# Recognizing a Boletales chorismate mutase domain with a helical minibinder

The target is a chorismate mutase domain-containing protein from the fungal order Boletales, and the sequence used here may represent only one domain of it.

Target sequence: MFSAHYLFATLHLWIAVARGSSTSDSCYYIPLPDLPVSKDNRTVPWGEPTIKYSDGTTCCSSLDQIRNELDAIDSQLLQLLSIRAAYVGEATRFKPTESSVNVPSRNQEVNQGAIDGAPAVHLPQVVAKMVFESIVNSSILFEECIFNAYDYDMDLCSD

The site is largely helical and polar. One stretch of the target, from T97 to Q112, presents hydroxyl groups, amides, the acidic E98 and the nonpolar ring of P104. Another runs from K129 and E133, past I140 and L141, to the acidic E144, D151 and D155. The target's I30 and P31 lie in a loop. The binder has 84 residues and meets this surface with two helices.

Starting binder: GETEAQKEARKASVTASLAAAMQQSKERHAKAIARLQKKIAKTEGESGDQAKIKRLQKRIADSTGDHQKNIVDYKKLIQATLNE

Co-folded model of the target and the binder:
């Protein structure tokens, strides 16, 4: 309950992002559109602020302000990845061989689920695809390490 | 709508990711088997404990069986993507 409540409260600050451009909307879907190369040397900031907080105020007026928000978000992402890794490690206890920690059909299900679910939370699908592929692929390495660490500990004890 | 060109680019991207994952799986499995074979050789040179050697050989066989299932699954996933 507490961790779900904290995640919920924090997520509310992010979820209130409004988006409105039809061309930039295509950047949220894979494959990315084949757009012509634009002219460079724009006056910055260009366009209008696109982030609206739940209290109705907007962001952002500077790169420094954006980076501060990203630092806070990245801290929460790290916490979520830590929790995910703990459950991934626990799952190895139910797997009888080193090769069985890798389940290609489940991995593809997770990756496709992230891609398919991304629009509902306004996440670009290219981000969902590449991030979840990295999460799944690194999780296999972690699971193999956990599996092998148990054998090593048992070998030390068997002497 | 997705155009035919966009569809083919997506299929190529997904199949490339699956092929890379399959290759990484082969490399990890080869390393795992090499470690178990090293343990067998060490046990033969030290105690000669035949029960331990048989257990390690069974681990190699079982892990190889699961690895081969995973390779089949990668190939099925790649083919399913190509057939979209």
């Amino acid at each position: 309950m507490f961790s779900a409540h904290y995640l919920f409260a924090t997520l509310h600050l992010w979820i209130a992002v409004a988006r409105g451009s039809s061309t930039s909307d295509s950047c949220y879907y894979i494959p990315l559109p084949d757009l012509p190369v634009s002219k460079d040397n724009r006056t910055v900031p260009w366009g209008e602020p696109t982030i609206k907080y739940s209290d109705g105020t907007t962001c952002c007026s500077s790169l420094d302000q954006i980076r501060n928000e990203l630092d806070a978000i990245d801290s929460q992402l790290l916490q979520l990845l830590s929790i995910r890794a703990a459950y991934v490690g626990e799952a190895t206890r139910f797997k009888p061989t080193e090769s069985s920690v890798n389940v290609p059909s489940r991995n593809q299900e997770v990756n496709q689920g992230a891609i398919d679910g991304a629009p509902a939370v306004h996440l670009p699908q290219v981000v969902a695809k590449m991030v979840f592929e990295s999460i799944v692929n690194s999780s296999i390495l972690f699971e193999e390490c956990i599996f092998n660490a148990y054998d090593y500990d048992m070998d030390l004890c068997s002497d | 709508g997705e155009t035919e060109a966009q569809k083919e680019a997506r299929k190529a991207s997904v199949t490339a990711s699956l092929a890379a994952a399959m290759q990484q799986s082969k490399e990890r499995h080869a390393k795992a088997i090499a470690r178990l074979q090293k343990k067998i050789a060490k046990t033969e040179g030290e105690s000669g404990d035949q029960a331990k050697i048989k257990r390690l050989q069974k681990r190699i066989a079982d892990s190889t069986g699961d690895h081969q299932k995973n390779i089949v699954d990668y190939k099925k996933l790649i083919q399913a993507t190509l057939n979209e």

Every structure and binding outcome described here is a computational prediction, not a measurement. Each candidate is made from the incumbent, the best design up to that point, and is compared with it. Mutated positions always belong to the binder.

## 1. Aspartate 66

The first mutation is D to W at position 66, in helix 2, where the aspartate hydrogen-bonds to the target's T97. Predicted affinity decreases sharply, and the starting design remains the incumbent. The model cannot place the candidate on the target with confidence. A bulky indole probably fits poorly where a small carboxylate meets a polar partner.

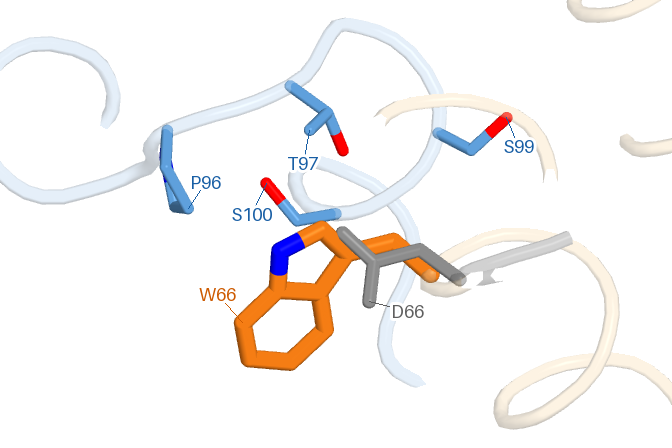
D to W at position 66, overlaid on the earlier design's pose near target P96, T97, S99 and S100, with the old side chain gray, the new one orange and target residues blue. Dashes in these pictures mark polar contacts in a single prediction; some don't hold up in repeat predictions, and the text doesn't count them.

## 2. Alanine 32

In helix 1, A32 rests against the target's E98. With A to K at position 32, the candidate is far less likely to bind, by the model, and is discarded. No reliable arrangement of the complex emerges. A lysine beside a glutamate might be expected to form a salt bridge, but opposite charges alone evidently do not ensure a fit.

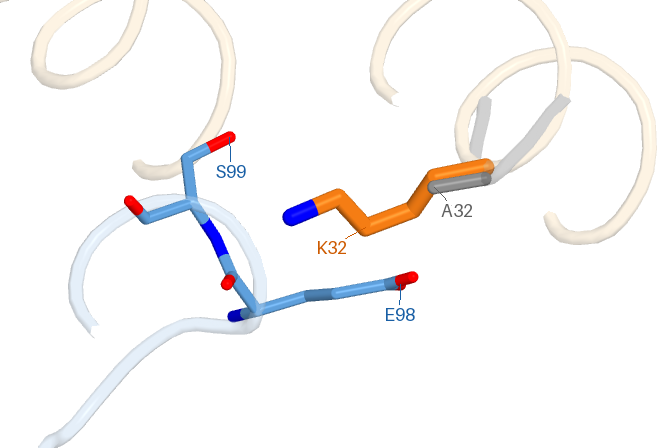
A to K at position 32, overlaid on the earlier design's pose beside target E98 and S99.

## 3. Alanine 32

The same alanine, with its methyl group against the target's E98, now undergoes A to Y at position 32. This candidate is a better predicted binder and becomes the incumbent. The tyrosine keeps the contact with E98 and also reaches the target's N148, although the binder's R35 loses its salt bridge to E98. A broad, rigid ring plausibly covers this surface more fully than a methyl group, enough to outweigh the lost ion pair.

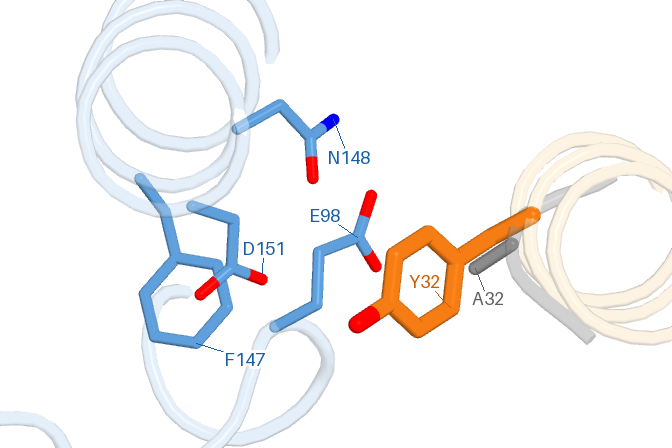
A to Y at position 32, with target E98, F147, N148 and D151.

## 4. Tyrosine 32

The mutation Y to Q at position 32 replaces the ring that lies against the target's E98 and N148. The candidate scores far below the incumbent, so tyrosine stays. Its placement on the target is too uncertain for contacts to be assigned. Glutamine and lysine are both long and flexible, which suggests that this spot accepts a compact side chain or rewards a flat one, but gains nothing from reach alone.

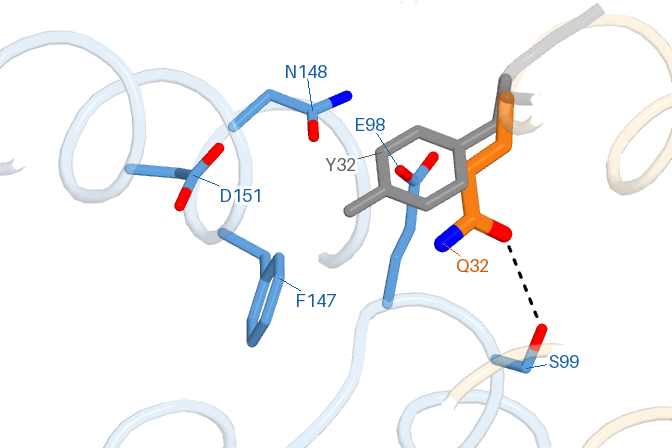
Y to Q at position 32, with target E98, S99, F147, N148 and D151.

## 5. Serine 63

S63, in helix 2, hydrogen-bonds to the target's S99 through both backbone and side-chain groups. With S to D at position 63, predicted affinity increases, and the mutation is carried forward.

The aspartate lies against the target's T97 and forms hydrogen bonds with the backbone of E98 and S99, as well as with the S99 side chain. Carboxylates are good acceptors for backbone NH groups, which probably explains the gain. It comes despite the nearby negative charge of E98 and some losses: the binder's S17 and H29 give up hydrogen bonds to the target's K129 and S99, respectively, and its D66 no longer leans on S99.

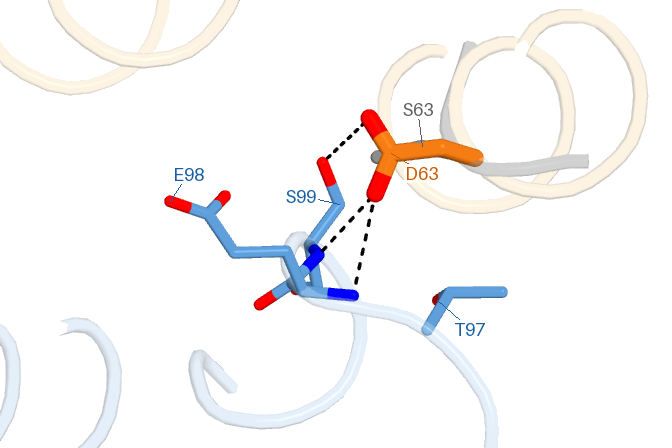
S to D at position 63, with target T97, E98 and S99.

## 6. Arginine 59

The mutation R to D at position 59 reverses the charge of a helix 2 residue that forms a salt bridge with the target's D151. Predicted affinity is essentially unchanged, and the incumbent stands. The aspartate finds no lasting partner. Elsewhere, the binder's S17 regains its bond to the target's K129, and its L77 meets the target's S105. Either these contacts compensate or the salt bridge contributes little, as is common for ion pairs exposed to water.

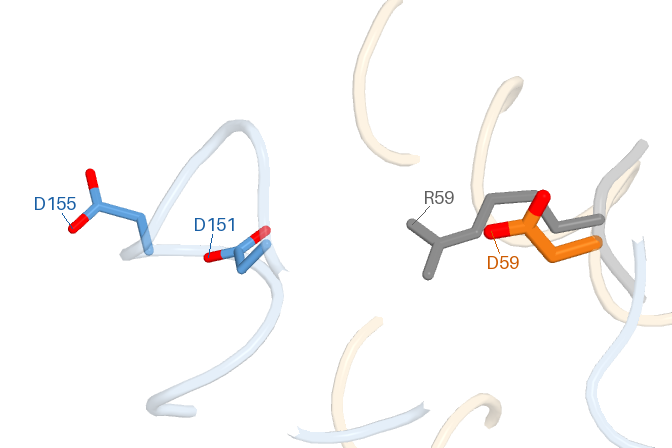
R to D at position 59, with target D151 and D155.

## 7. Leucine 77

Farther along helix 2, L77 sits against the target's P104 and Q108. The change L to W at position 77 is predicted to diminish binding greatly and is not retained. Tryptophan still touches Q108 but loses P104. The larger, rigid side chain seems unable to settle against the proline as leucine does, so added hydrophobic bulk brings no benefit.

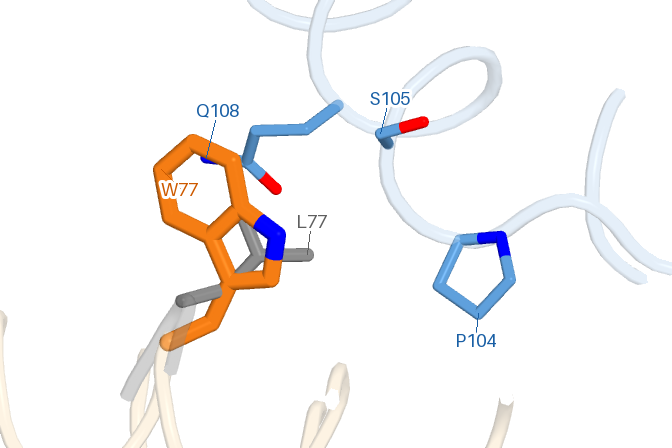
L to W at position 77, with target P104, S105 and Q108.

## 8. Tyrosine 74

The binder's Y74 both hydrogen-bonds to the target's N102 and lies against P104. The candidate with Y to I at position 74 is a much poorer predicted binder, and the tyrosine is kept.

Isoleucine preserves contact with P104 but has no group to bond with N102, and the binder moves on the target. Its D73 and L77 both leave P104, while L18 and L77 pick up the target's Q108 and S105, respectively. The tyrosine ring and hydroxyl may therefore hold this whole part of helix 2 in register.

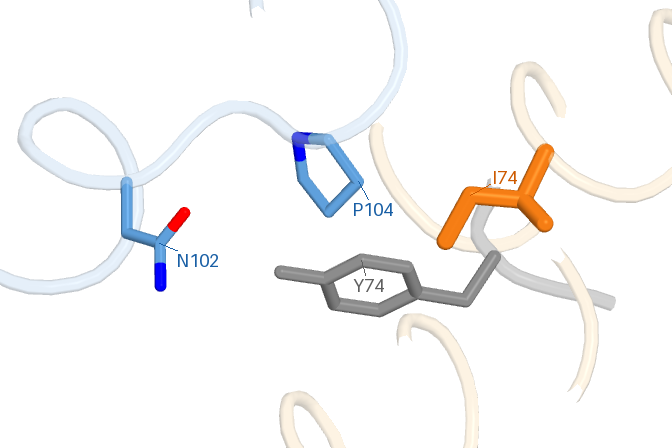
Y to I at position 74, with target N102 and P104.

## 9. Positions 13, 32 and 63

This candidate combines S to W at position 13, Y to R at position 32 and D to H at position 63. In the incumbent, S13 hydrogen-bonds to the target's K129, Y32 touches E98 and N148 and bonds to D151, and D63 engages T97 through S99. Predicted affinity decreases steeply, and all three mutations are dropped. The model finds no dependable binding mode. With several attachment points altered together, the loss cannot be assigned to any one.

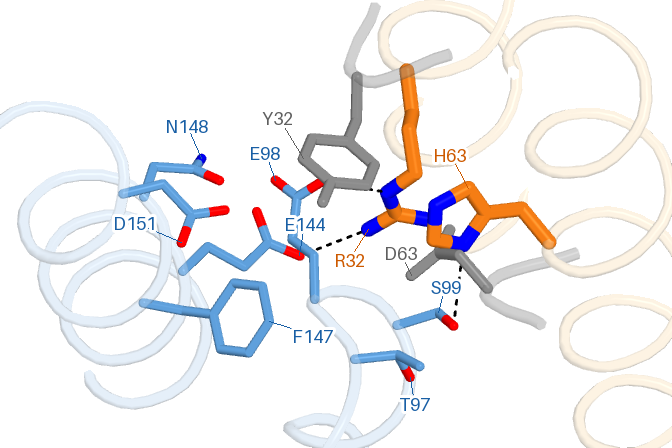
D to H at position 63 and Y to R at position 32, with target T97, E98, S99, E144, F147, N148 and D151.

## 10. Histidine 67

The mutation H to Q at position 67 affects a helix 2 residue that only grazes the target's S99. The candidate scores level with the incumbent and does not replace it. Glutamine makes the same marginal contact, and the bond from binder S17 to target K129 reappears. Either polar side chain seems adequate at a position so lightly engaged.

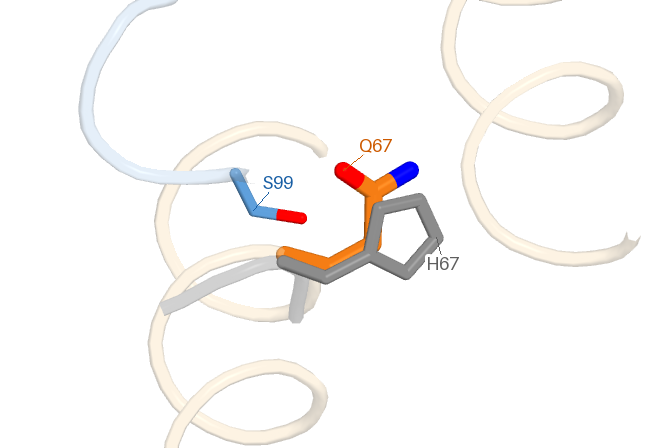
H to Q at position 67, with target S99.

## 11. Aspartate 73

The binder's D73 rests against the target's P104, and D to E at position 73 lengthens it by one methylene group. The candidate is about as likely to bind, by the model, so aspartate remains. Glutamate touches the target's S105 as well as P104. The binder's S17 again bonds to K129, while its D63 slips off T97. These small exchanges apparently yield no net advantage.

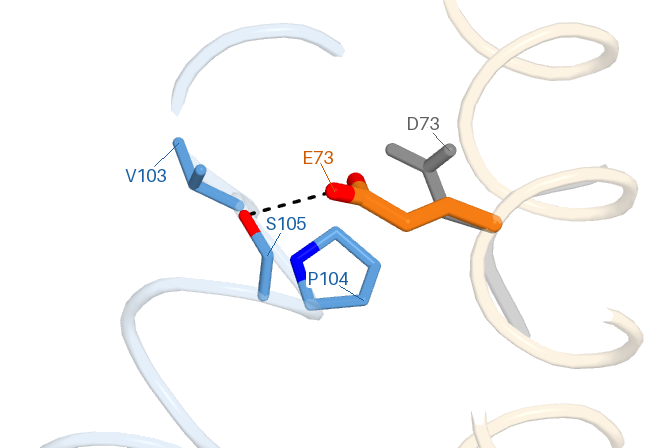
D to E at position 73, with target V103, P104 and S105.

## 12. Positions 14, 59 and 82

Here V to I at position 14, R to K at position 59 and L to E at position 82 come together. V14, in helix 1, brushes the target's Q108, R59 pairs with its D151, and L82, late in helix 2, has no persistent partner on the target. The combination is predicted to boost binding, and all three mutations enter the incumbent.

I14 lightly touches the target's Q108, Q112 and K129, K59 preserves the salt bridge, and E82 stays clear of the interface. The binder's S17 recovers its bond to K129, and its D63 loses contact with T97. These modest differences do not reveal which mutation is responsible.

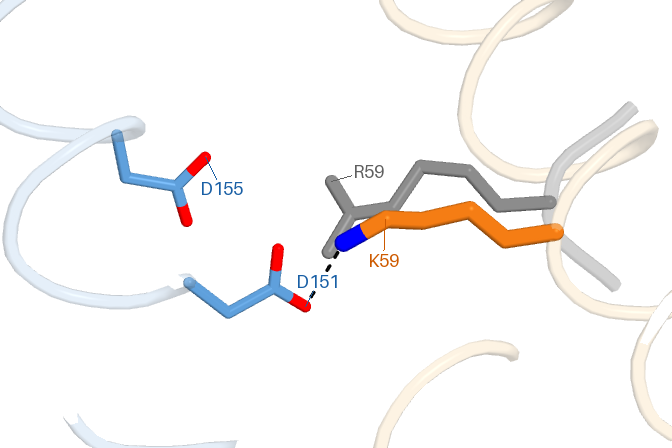
R to K at position 59, with target D151 and D155.

## 13. Positions 17, 63 and 74

The mutations are S to Y at position 17, D to N at position 63 and Y to M at position 74. Beforehand, S17 hydrogen-bonds to the target's K129 and E133, D63 bonds to E98 and S99, and Y74 engages N102 and P104. The result is a far poorer predicted binder, and the incumbent is unchanged.

Y17 lies against the target's Q108 instead, N63 keeps a bond to S99 but none to the backbone, and M74 retains only P104. The binder repositions, gaining contacts that include a salt bridge from its R28 to the target's E98, while its A9, S13 and N70 lose contacts with P31, K129 and P104, respectively. The combined loss of hydrogen bonds is a likely cause, though no single mutation is isolated.

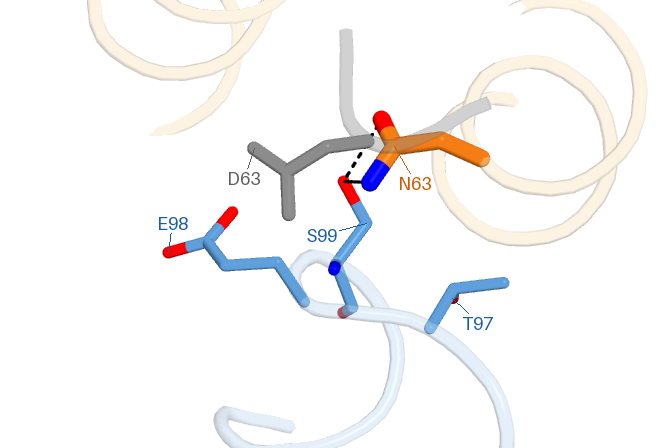
D to N at position 63, with target T97, E98 and S99.

## 14. Glycine 65

The mutation G to P at position 65 falls in helix 2, at a residue with no sustained contact to the target. The candidate scores above the incumbent and takes its place. Proline makes no such contact either, so the interface does not explain the gain. It might restrict the backbone near the binder's D63 and D66 in a useful way, but proline usually disrupts helices, and this result is no general rule.

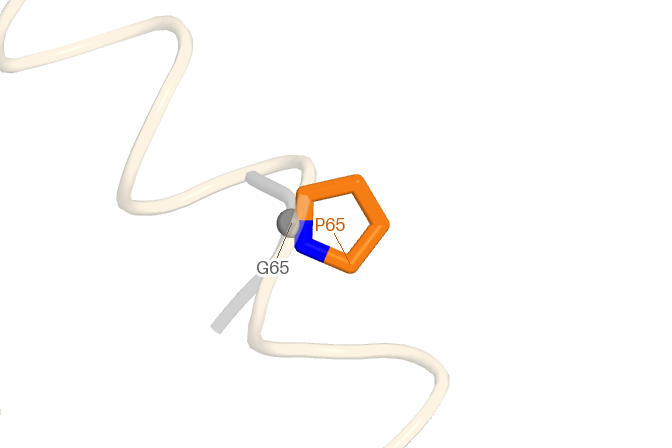
G to P at position 65, with no target residue near enough to be drawn.

## 15. Leucine 18

In helix 1, L18 makes only glancing contact with the target's Q108. With L to S at position 18, predicted affinity decreases, and leucine is retained. Serine does not engage the target, and the neighboring S17 loses its bond to the target's K129. That bond comes and goes among candidates, so it is a weak explanation. Leucine may instead help by stabilizing the helix or its packing within the binder.

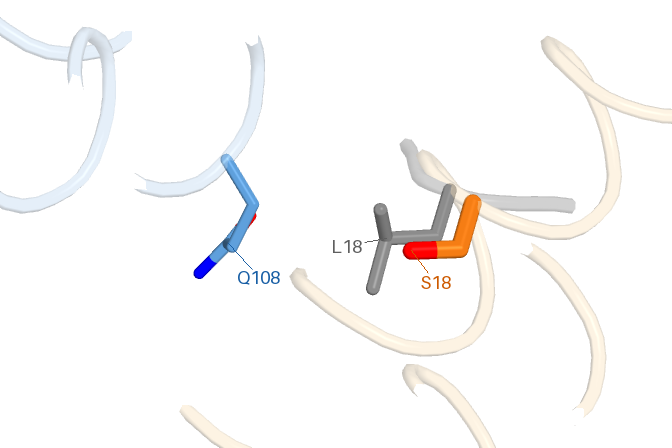
L to S at position 18, with target Q108.

## 16. Arginine 28

R28, in helix 1, lies along the target's L141 and forms a salt bridge with E144. The change R to Y at position 28 makes the candidate less likely to bind, by the model, and is set aside. Tyrosine touches I140, L141 and E144 but cannot form the ion pair. Arginine probably suits this mixed surface because its aliphatic stem meets the leucine while its charged tip meets the glutamate.

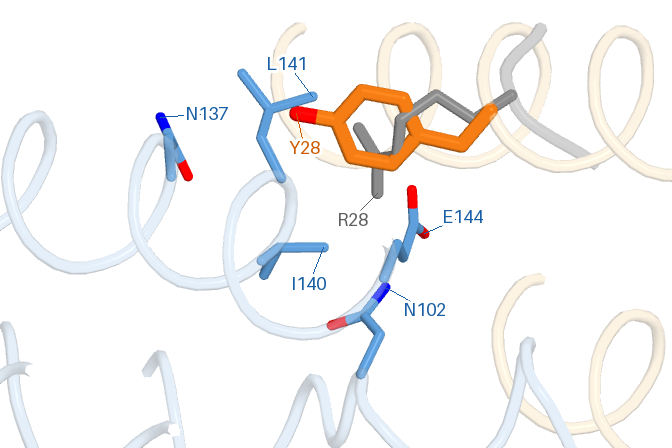
R to Y at position 28, with target N102, N137, I140, L141 and E144.

## 17. Isoleucine 14

The mutation I to L at position 14 alters the branching of a side chain that skims the target's Q108, Q112 and K129. Predicted affinity holds roughly steady, and isoleucine stays. Leucine makes firmer contact with K129 alone. The position appears to tolerate either aliphatic shape.

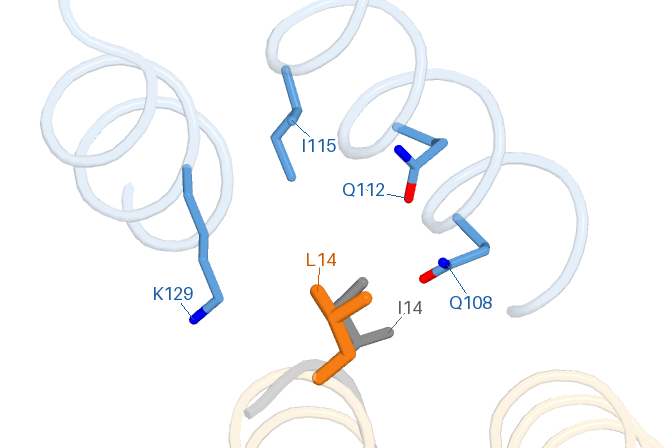
I to L at position 14, with target Q108, Q112, I115 and K129.

## 18. Positions 32, 62 and 63

This candidate carries Y to F at position 32, D to I at position 62 and D to M at position 63. In the incumbent, Y32 lies against the target's E98, D62 just reaches T97, and D63 touches T97 while bonding to E98 and S99. Together the mutations are predicted to diminish binding severely, and none is adopted. The model gives no trustworthy complex. Removing polar groups beside this polar stretch is a plausible cause, but the separate effects, including that of the tyrosine hydroxyl, remain unknown.

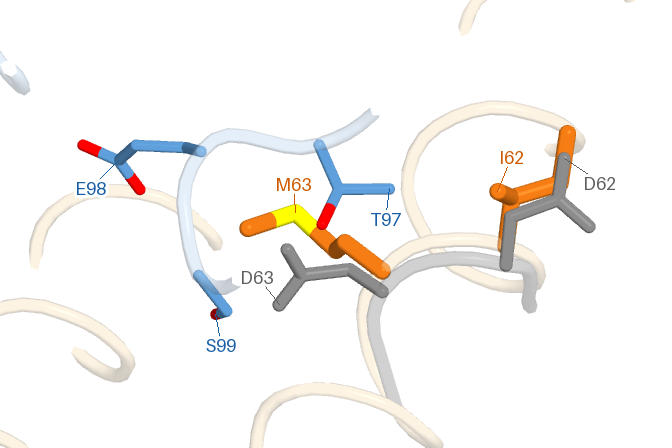
D to M at position 63 and D to I at position 62, with target T97, E98 and S99.

## What the target wants

The best design is candidate 14, which carries I14, Y32, K59, D63, P65 and E82 as its changes from the start. It is a far better predicted binder than the starting design, and its interface is modelled with confidence.

Final binder: GETEAQKEARKASITASLAAAMQQSKERHAKYIARLQKKIAKTEGESGDQAKIKRLQKKIADDTPDHQKNIVDYKKLIQATENE

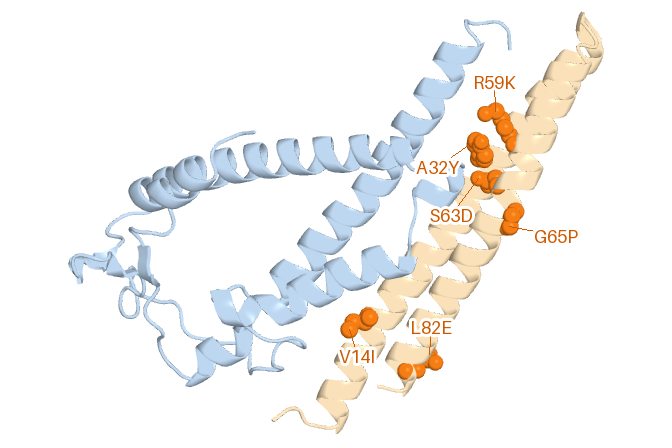
The whole final complex, with the target pale blue, the binder pale orange and side chains that differ from the start as orange spheres.

The predictions favor short acidic side chains at binder positions 63 and 66, hydrogen-bonding to the target's T97 to S99 stretch, with tyrosine at position 32 against E98. Around the target's P104, they favor tyrosine at 74, which also bonds to N102, and leucine at 77, while either aspartate or glutamate serves at 73. Arginine at 28 suits the target's L141 and E144. The final model also uses the binder's N70 at S99, N102 and P104, and its S13 and S17 near K129, though none of these is varied alone.

Positions 14, 59 and 67 appear more permissive, while leucine at 18 and proline at 65 are favored for reasons the contacts leave unclear. The predictions argue against tryptophan at 66 or 77, lysine or glutamine at 32, and giving up the polar interactions of R28 or Y74 for purely nonpolar contact.